Interviewer: The target is a barstar (barnase inhibitor) domain-containing protein from Eubacteriales.

Target sequence: MITTDTFVFYEHEGEFIHIADCSISEIQNSRGRLEYLEGYISIQYYGTELAGAAYYDNIIPLWKNIIDGLSEYSENRNTIIFFPDNASTMTLHSVNQIQIVLGLNESHYALTEKEFFHALLTSAREFFEWLGDGVYTKKSRQLEMVLVNLR

Starting minibinder: MSERRRFVLEAVEDMTAEEFQRLITAIVEDYAENGGTDMSEDELVELIEAMLEVHEEALRRRQ

Here is the predicted structure of the unmutated complex.
């Protein structure tokens, strides 16, 4: 099973915490502002970590870049997603009727497209709901319809 | 290529998730690099679907 999860840095704990274990209000109260919220998106393939804490960045624009890149993918079957602050890239390109290749810098992973997008877009919707961003919550839901449910 | 298909399907049944991911990625990248000289895209997709079914069934039985 492909799983994805969002972690954000919680200054009082000095560690990354899953967004299910905190609220945006708790993060705002501890920081006062959300100009730069460190986080990462965990991507696992049947318990094997494909992406983890080494890919941390400003999590809000990272998720937005991913959603915008998935919009591009839905039209062109290929996209390059740049991390906001670190030099990493995520690439997605269609390779056949059932598979996508996920690129994380130099590493490439052939994944079942429907399973990957279901996990990724579920996590995106959860993140934007947690953040309170209705625009990107709606975009994530629309992409889920196009890339998962109608496929 | 039913002998190749059967050999591959027998091999993937006992693989770990990490081994399987490495195998399927290698197959897909080799096809992309070599332009499918040995196999059509439809044949590749059929093989991959069979590999996924066998490997995922094996993982479920281990749970």

Designer: The structures and binding changes here are all computed predictions, unconfirmed by measurement.

Interviewer: Suppose H55F is introduced into the binder. What happens to its binding?

Designer: It is predicted to improve greatly. H55, on the binder's third helix, has no stable contact with the target, whereas F55 rests against target Y46, and binder L52 now meets that tyrosine too. A nonpolar ring probably suits this aromatic surface better than the more polar histidine. H55F is carried forward.

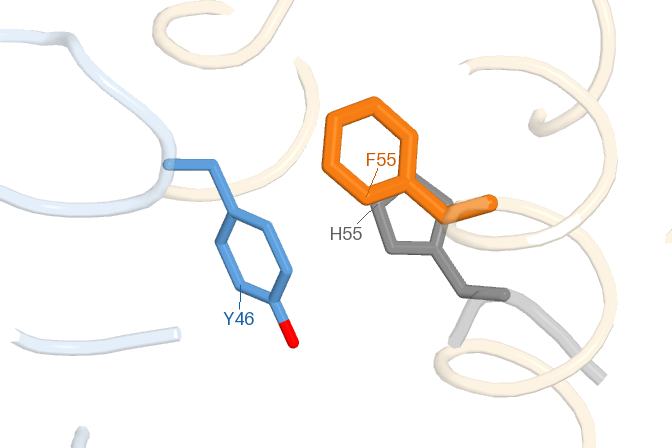
H55F beside target Y46, with the old side chain gray, the new one orange and the target residue blue. Here and below, any dashes link polar atoms that lie close in one sampled model; the text counts only contacts that most of the models share.

Interviewer: Does binding rise after E56A?

Designer: No, it is predicted to fall sharply. Binder E56, on the third helix, lies against target Y46 and hydrogen-bonds to it. With alanine there is no reliable bound structure, so I can only infer that losing the carboxylate and its reach is costly. E56 stays.

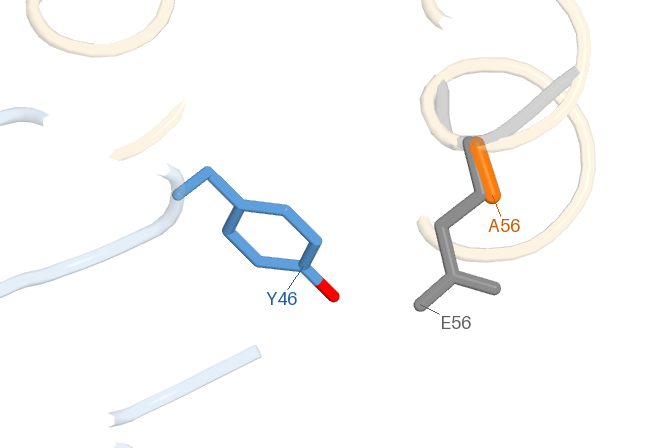
E56A near target Y46, with the variant laid onto the earlier design's pose.

Interviewer: Would you expect T25I to loosen the binder's hold?

Designer: Yes, the predicted hold loosens. Binder T25, on the second helix, touches target H108, Y109 and A110 and hydrogen-bonds to the A110 backbone. Isoleucine keeps those neighbors and adds target V101, but has no hydroxyl for the bond. Other contacts shift both ways: binder Q21 gains a hydrogen bond to target Y45, for instance, while binder L52 leaves target Y46. Extra packing apparently cannot replace the bond to the target's strand, so T25 stays.

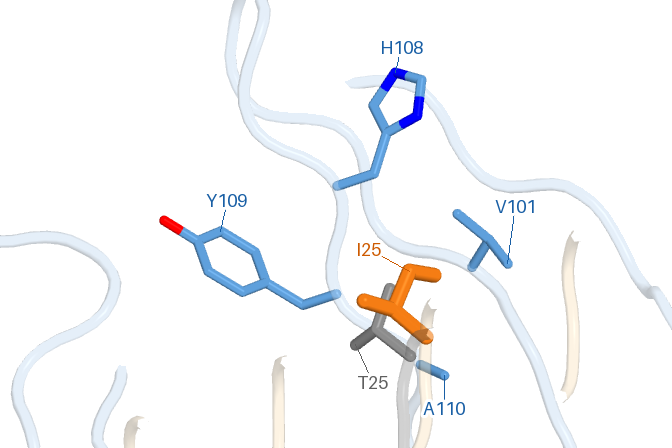
T25I with target V101, H108, Y109 and A110.

Interviewer: How does binding shift, if at all, with I24L/A32E?

Designer: It shifts upward in the prediction. Both positions are on the second helix. I24 only grazes the target, while L24 settles against target A110. A32 hardly reaches target V95, while E32 lies against it and hydrogen-bonds to target H93. Binder Y31 also gains contact with V95, though a few contacts elsewhere are lost.

Glutamate seems to fit, with a carbon stem for the valine and a polar tip for the histidine, but this design cannot apportion credit between the substitutions. Both join H55F in the best design so far.

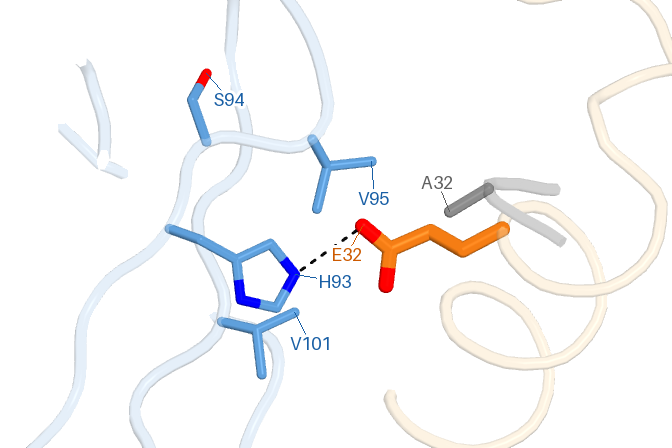
A32E with target H93, S94, V95 and V101.

Interviewer: Suppose E29Y/L59M is introduced. What happens?

Designer: Binding is expected to weaken greatly. Binder E29, on the second helix, hydrogen-bonds to target H108. Tyrosine touches H108 and target V101 without that bond, and binder T25 loses its packing against target H108 and Y109. On the third helix, M59 meets target Y46 as leucine does, and other residues gain some contacts. The disruption around H108 is a plausible cause, but neither substitution is isolated. Neither is kept.

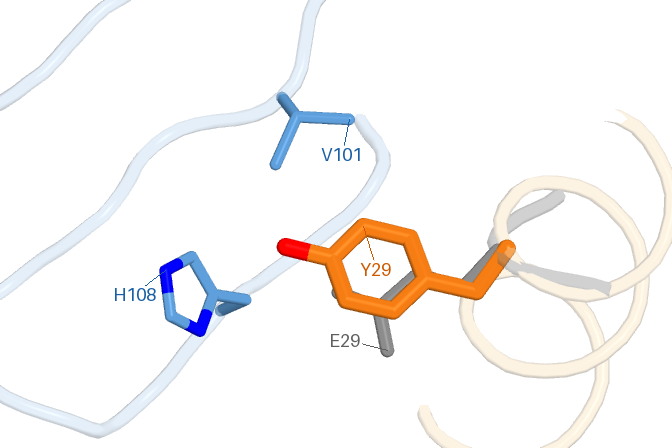
E29Y with target V101 and H108.

Interviewer: Does binding rise after A17G?

Designer: No, predicted binding falls. The methyl group of binder A17, on the second helix, rests on target Y46, while glycine only skims target Y45, Y46 and T48. The backbone of binder E18 gains a hydrogen bond to T48, but binder E29 loses its packing against target H108. The missing methyl probably matters, and glycine's flexibility may also destabilize the helix. A17 stays.

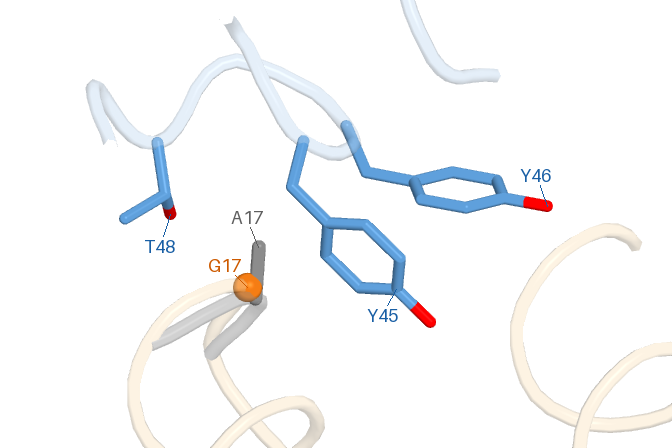
A17G with target Y45, Y46 and T48.

Interviewer: Would you expect F20W to loosen the hold?

Designer: Yes, the modelled hold loosens. Binder F20, on the second helix, sits against target Y45. Tryptophan keeps that contact and adds a hydrogen bond to it, and binder E41 gains one to the backbone of target Q97. The contacts therefore don't explain the decline. The larger ring may be harder to accommodate, but that is a guess. F20 stays.

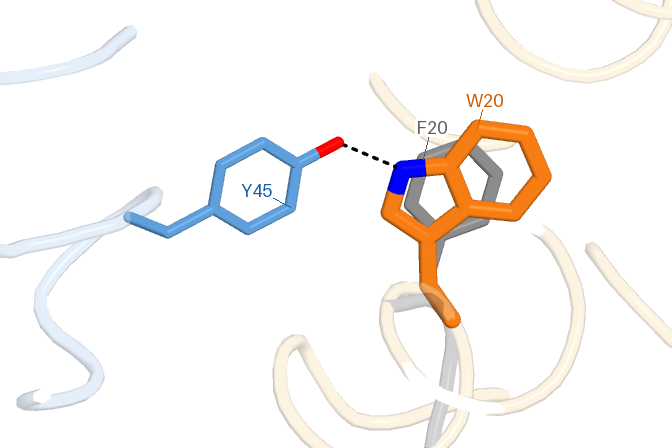
F20W beside target Y45.

Interviewer: Can you tell me how binding shifts, if at all, with F55I?

Designer: It shifts far downward in the prediction. Binder F55 lies against target Y46, but isoleucine makes no lasting contact with the target. Being hydrophobic is apparently not enough here. Since histidine also misses the contact, the position seems to favor phenylalanine's combination of reach and a flat, nonpolar ring. F55 stays.

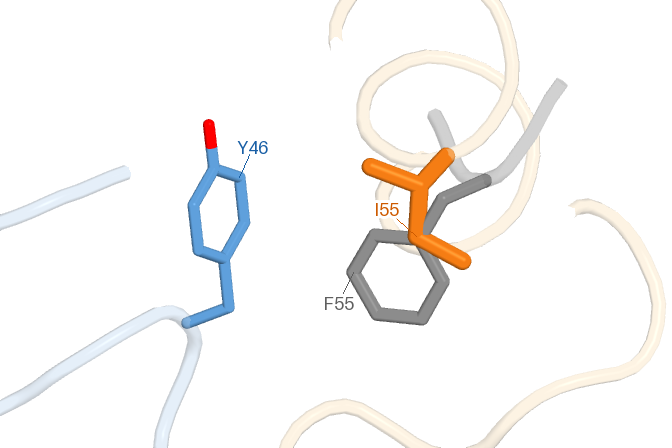
F55I beside target Y46.

Interviewer: Suppose the binder carries E32R. What happens then?

Designer: Its predicted binding weakens greatly. Arginine still touches target V95 but loses glutamate's hydrogen bond to target H93. Its positively charged tip donates hydrogen bonds where glutamate's accepts them, which suggests that this histidine prefers an acidic partner. E32 stays.

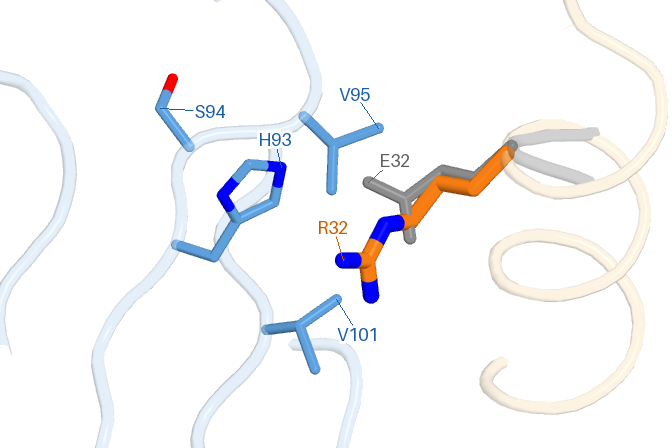
E32R with target H93, S94, V95 and V101.

Interviewer: Does binding rise after E29S/E32D?

Designer: No, it is computed to fall. Binder D32 preserves both the hydrogen bond to target H93 and the contact with target V95. The short S29 loses glutamate's bond and packing with target H108, and binder T25 also slips off that histidine. This points toward position 29, although the shorter acid at 32 may contribute. Both glutamates stay.

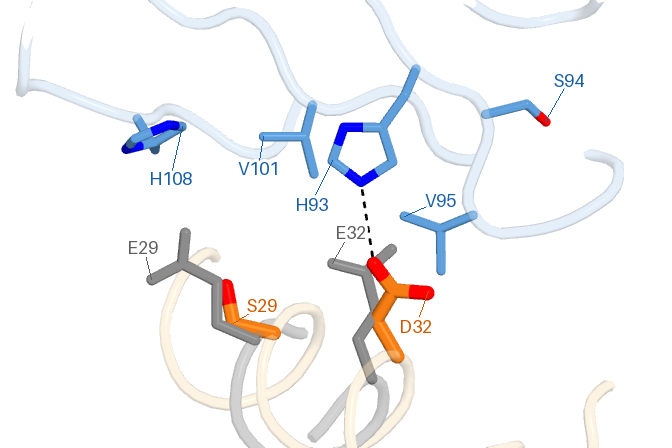
E29S/E32D with target H93, S94, V95, V101 and H108.

Interviewer: Would you expect E18K/F20A to loosen the hold?

Designer: Yes, it is predicted to loosen a great deal. Binder E18, on the second helix, only brushes target T48, whereas binder F20 rests against target Y45. The variant cannot be placed on the target with confidence, so its contacts are unknown. Removing the ring seems the likelier cause, but the charge reversal cannot be ruled out. Neither substitution is kept.

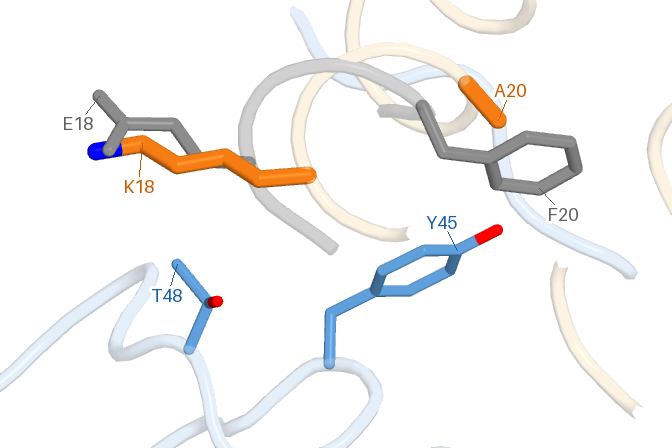
E18K/F20A near target Y45 and T48, with the variant laid onto the earlier design's pose.

Interviewer: How does binding shift, if at all, with V45N?

Designer: Predicted binding shifts upward. Binder V45, on the third helix, touches I98 in a target loop. Asparagine keeps that contact and adds a hydrogen bond to target N96. The gain probably comes from giving the loop a polar partner without giving up the packing. V45N joins the best design so far.

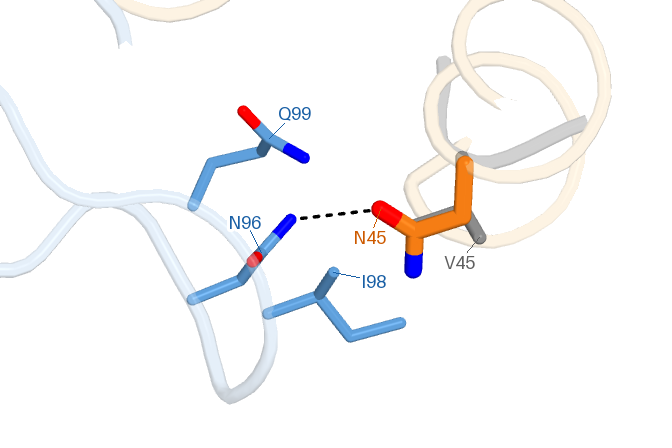
V45N with target N96, I98 and Q99.

Interviewer: Suppose E18S/F55T is introduced. What happens to binding?

Designer: It is expected to weaken sharply. Binder S18, like the glutamate, only grazes target T48, while T55 loses phenylalanine's contact with target Y46. Binder E56 also ends up near target E115, where the like charges may repel. Given the result for F55I, the lost ring is the main suspect. Neither substitution is carried forward.

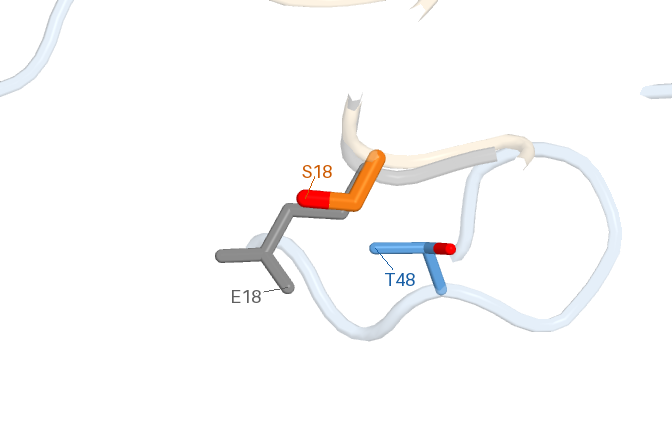
E18S beside target T48.

Interviewer: Does binding rise after E18L?

Designer: No, it stays about flat in the prediction. Leucine, like glutamate, hardly reaches target T48, so it probably has little surface to bury. Binder A17 loses its contact with target Y46, with no evident net cost. E18 stays.

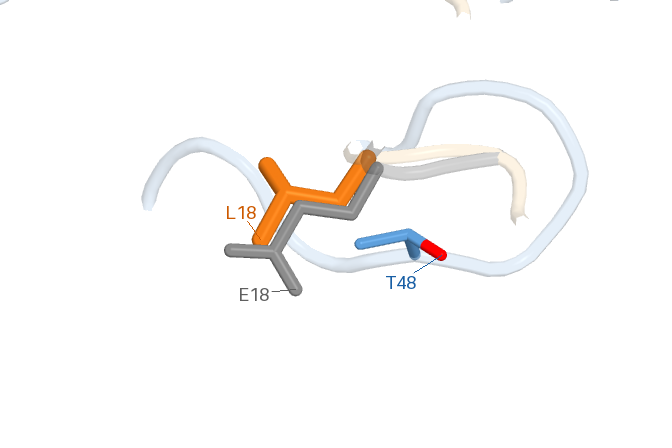
E18L beside target T48.

Interviewer: Would you expect E18D to loosen the hold?

Designer: No, the predicted hold is essentially unchanged. Aspartate keeps the charge on a shorter side chain and has the same glancing contact with target T48. Together with E18L, this suggests that the side chain at binder position 18 contributes little. The best design so far keeps E18.

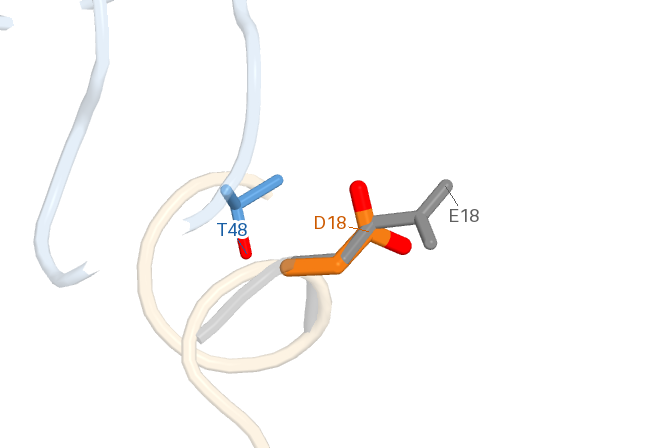
E18D beside target T48.

Interviewer: Can you tell me how binding shifts, if at all, with Q21W?

Designer: It shifts steeply downward in the prediction. Binder Q21, on the second helix, fits against target Y45 and Y109 and hydrogen-bonds to the backbone of target A110. The tryptophan variant has no trustworthy bound arrangement. I infer that its bulky ring neither fits that space nor reproduces the amide's bond. Q21 stays.

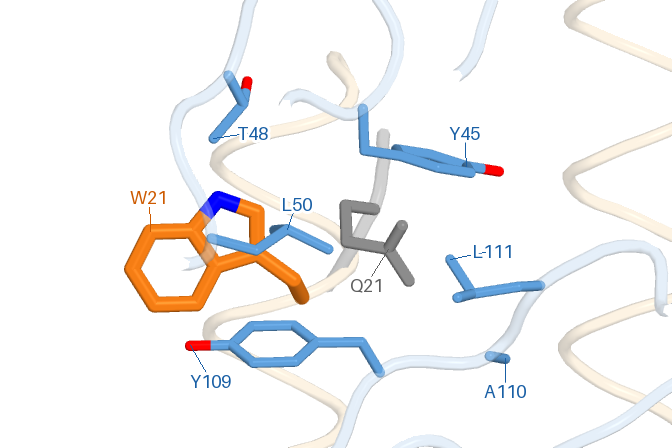
Q21W with target Y45, T48, L50, Y109, A110 and L111.

Interviewer: Which design is best overall?

Designer: The one carrying I24L/A32E/V45N/H55F. It is predicted to bind far better than the starting design, and its interface is modelled with confidence.

Final sequence: MSERRRFVLEAVEDMTAEEFQRLLTAIVEDYEENGGTDMSEDELNELIEAMLEVFEEALRRRQ

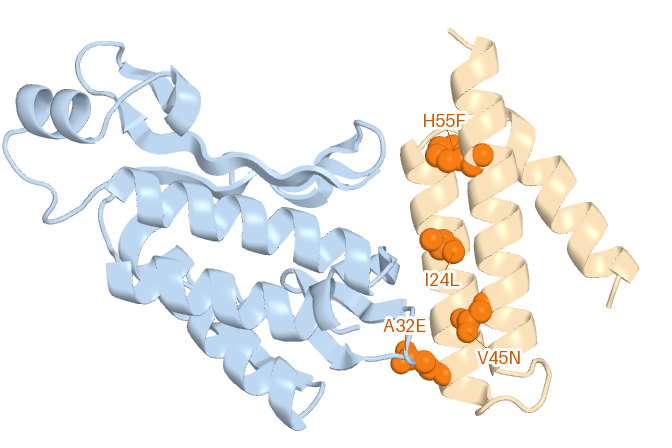
The whole final complex, with the target pale blue, the binder pale orange and the I24L/A32E/V45N/H55F side chains as orange spheres.

Interviewer: What does this target want from a binder?

Designer: The predictions favor close packing around target Y45 and Y46. Binder A17, L52, F55 and L59 gather around Y46, with phenylalanine the preferred residue among those tried at 55, and E56 adds a hydrogen bond. Binder F20 and Q21 cover Y45.

Along the target's strands and the nearby loop, they favor polar side chains that both pack and hydrogen-bond. Binder Q21 and T25 offer an amide and a hydroxyl to the backbone of target A110. Binder E29 and E32 offer acids to target H108 and H93, respectively, and binder N45 offers an amide to target N96. Binder V28, Y31 and I48 add packing. L24 is retained without separate evidence of benefit, and position 18 tolerates leucine or aspartate.

The predictions argue against trimming binder positions 17 or 56, removing the ring at 55, placing tryptophan at 20 or 21, or putting arginine at 32. They also disfavor trading a hydrogen bond for nonpolar contact at 25. Alanine at 20 and replacements for E29 look unfavorable too, though that evidence comes only from paired substitutions.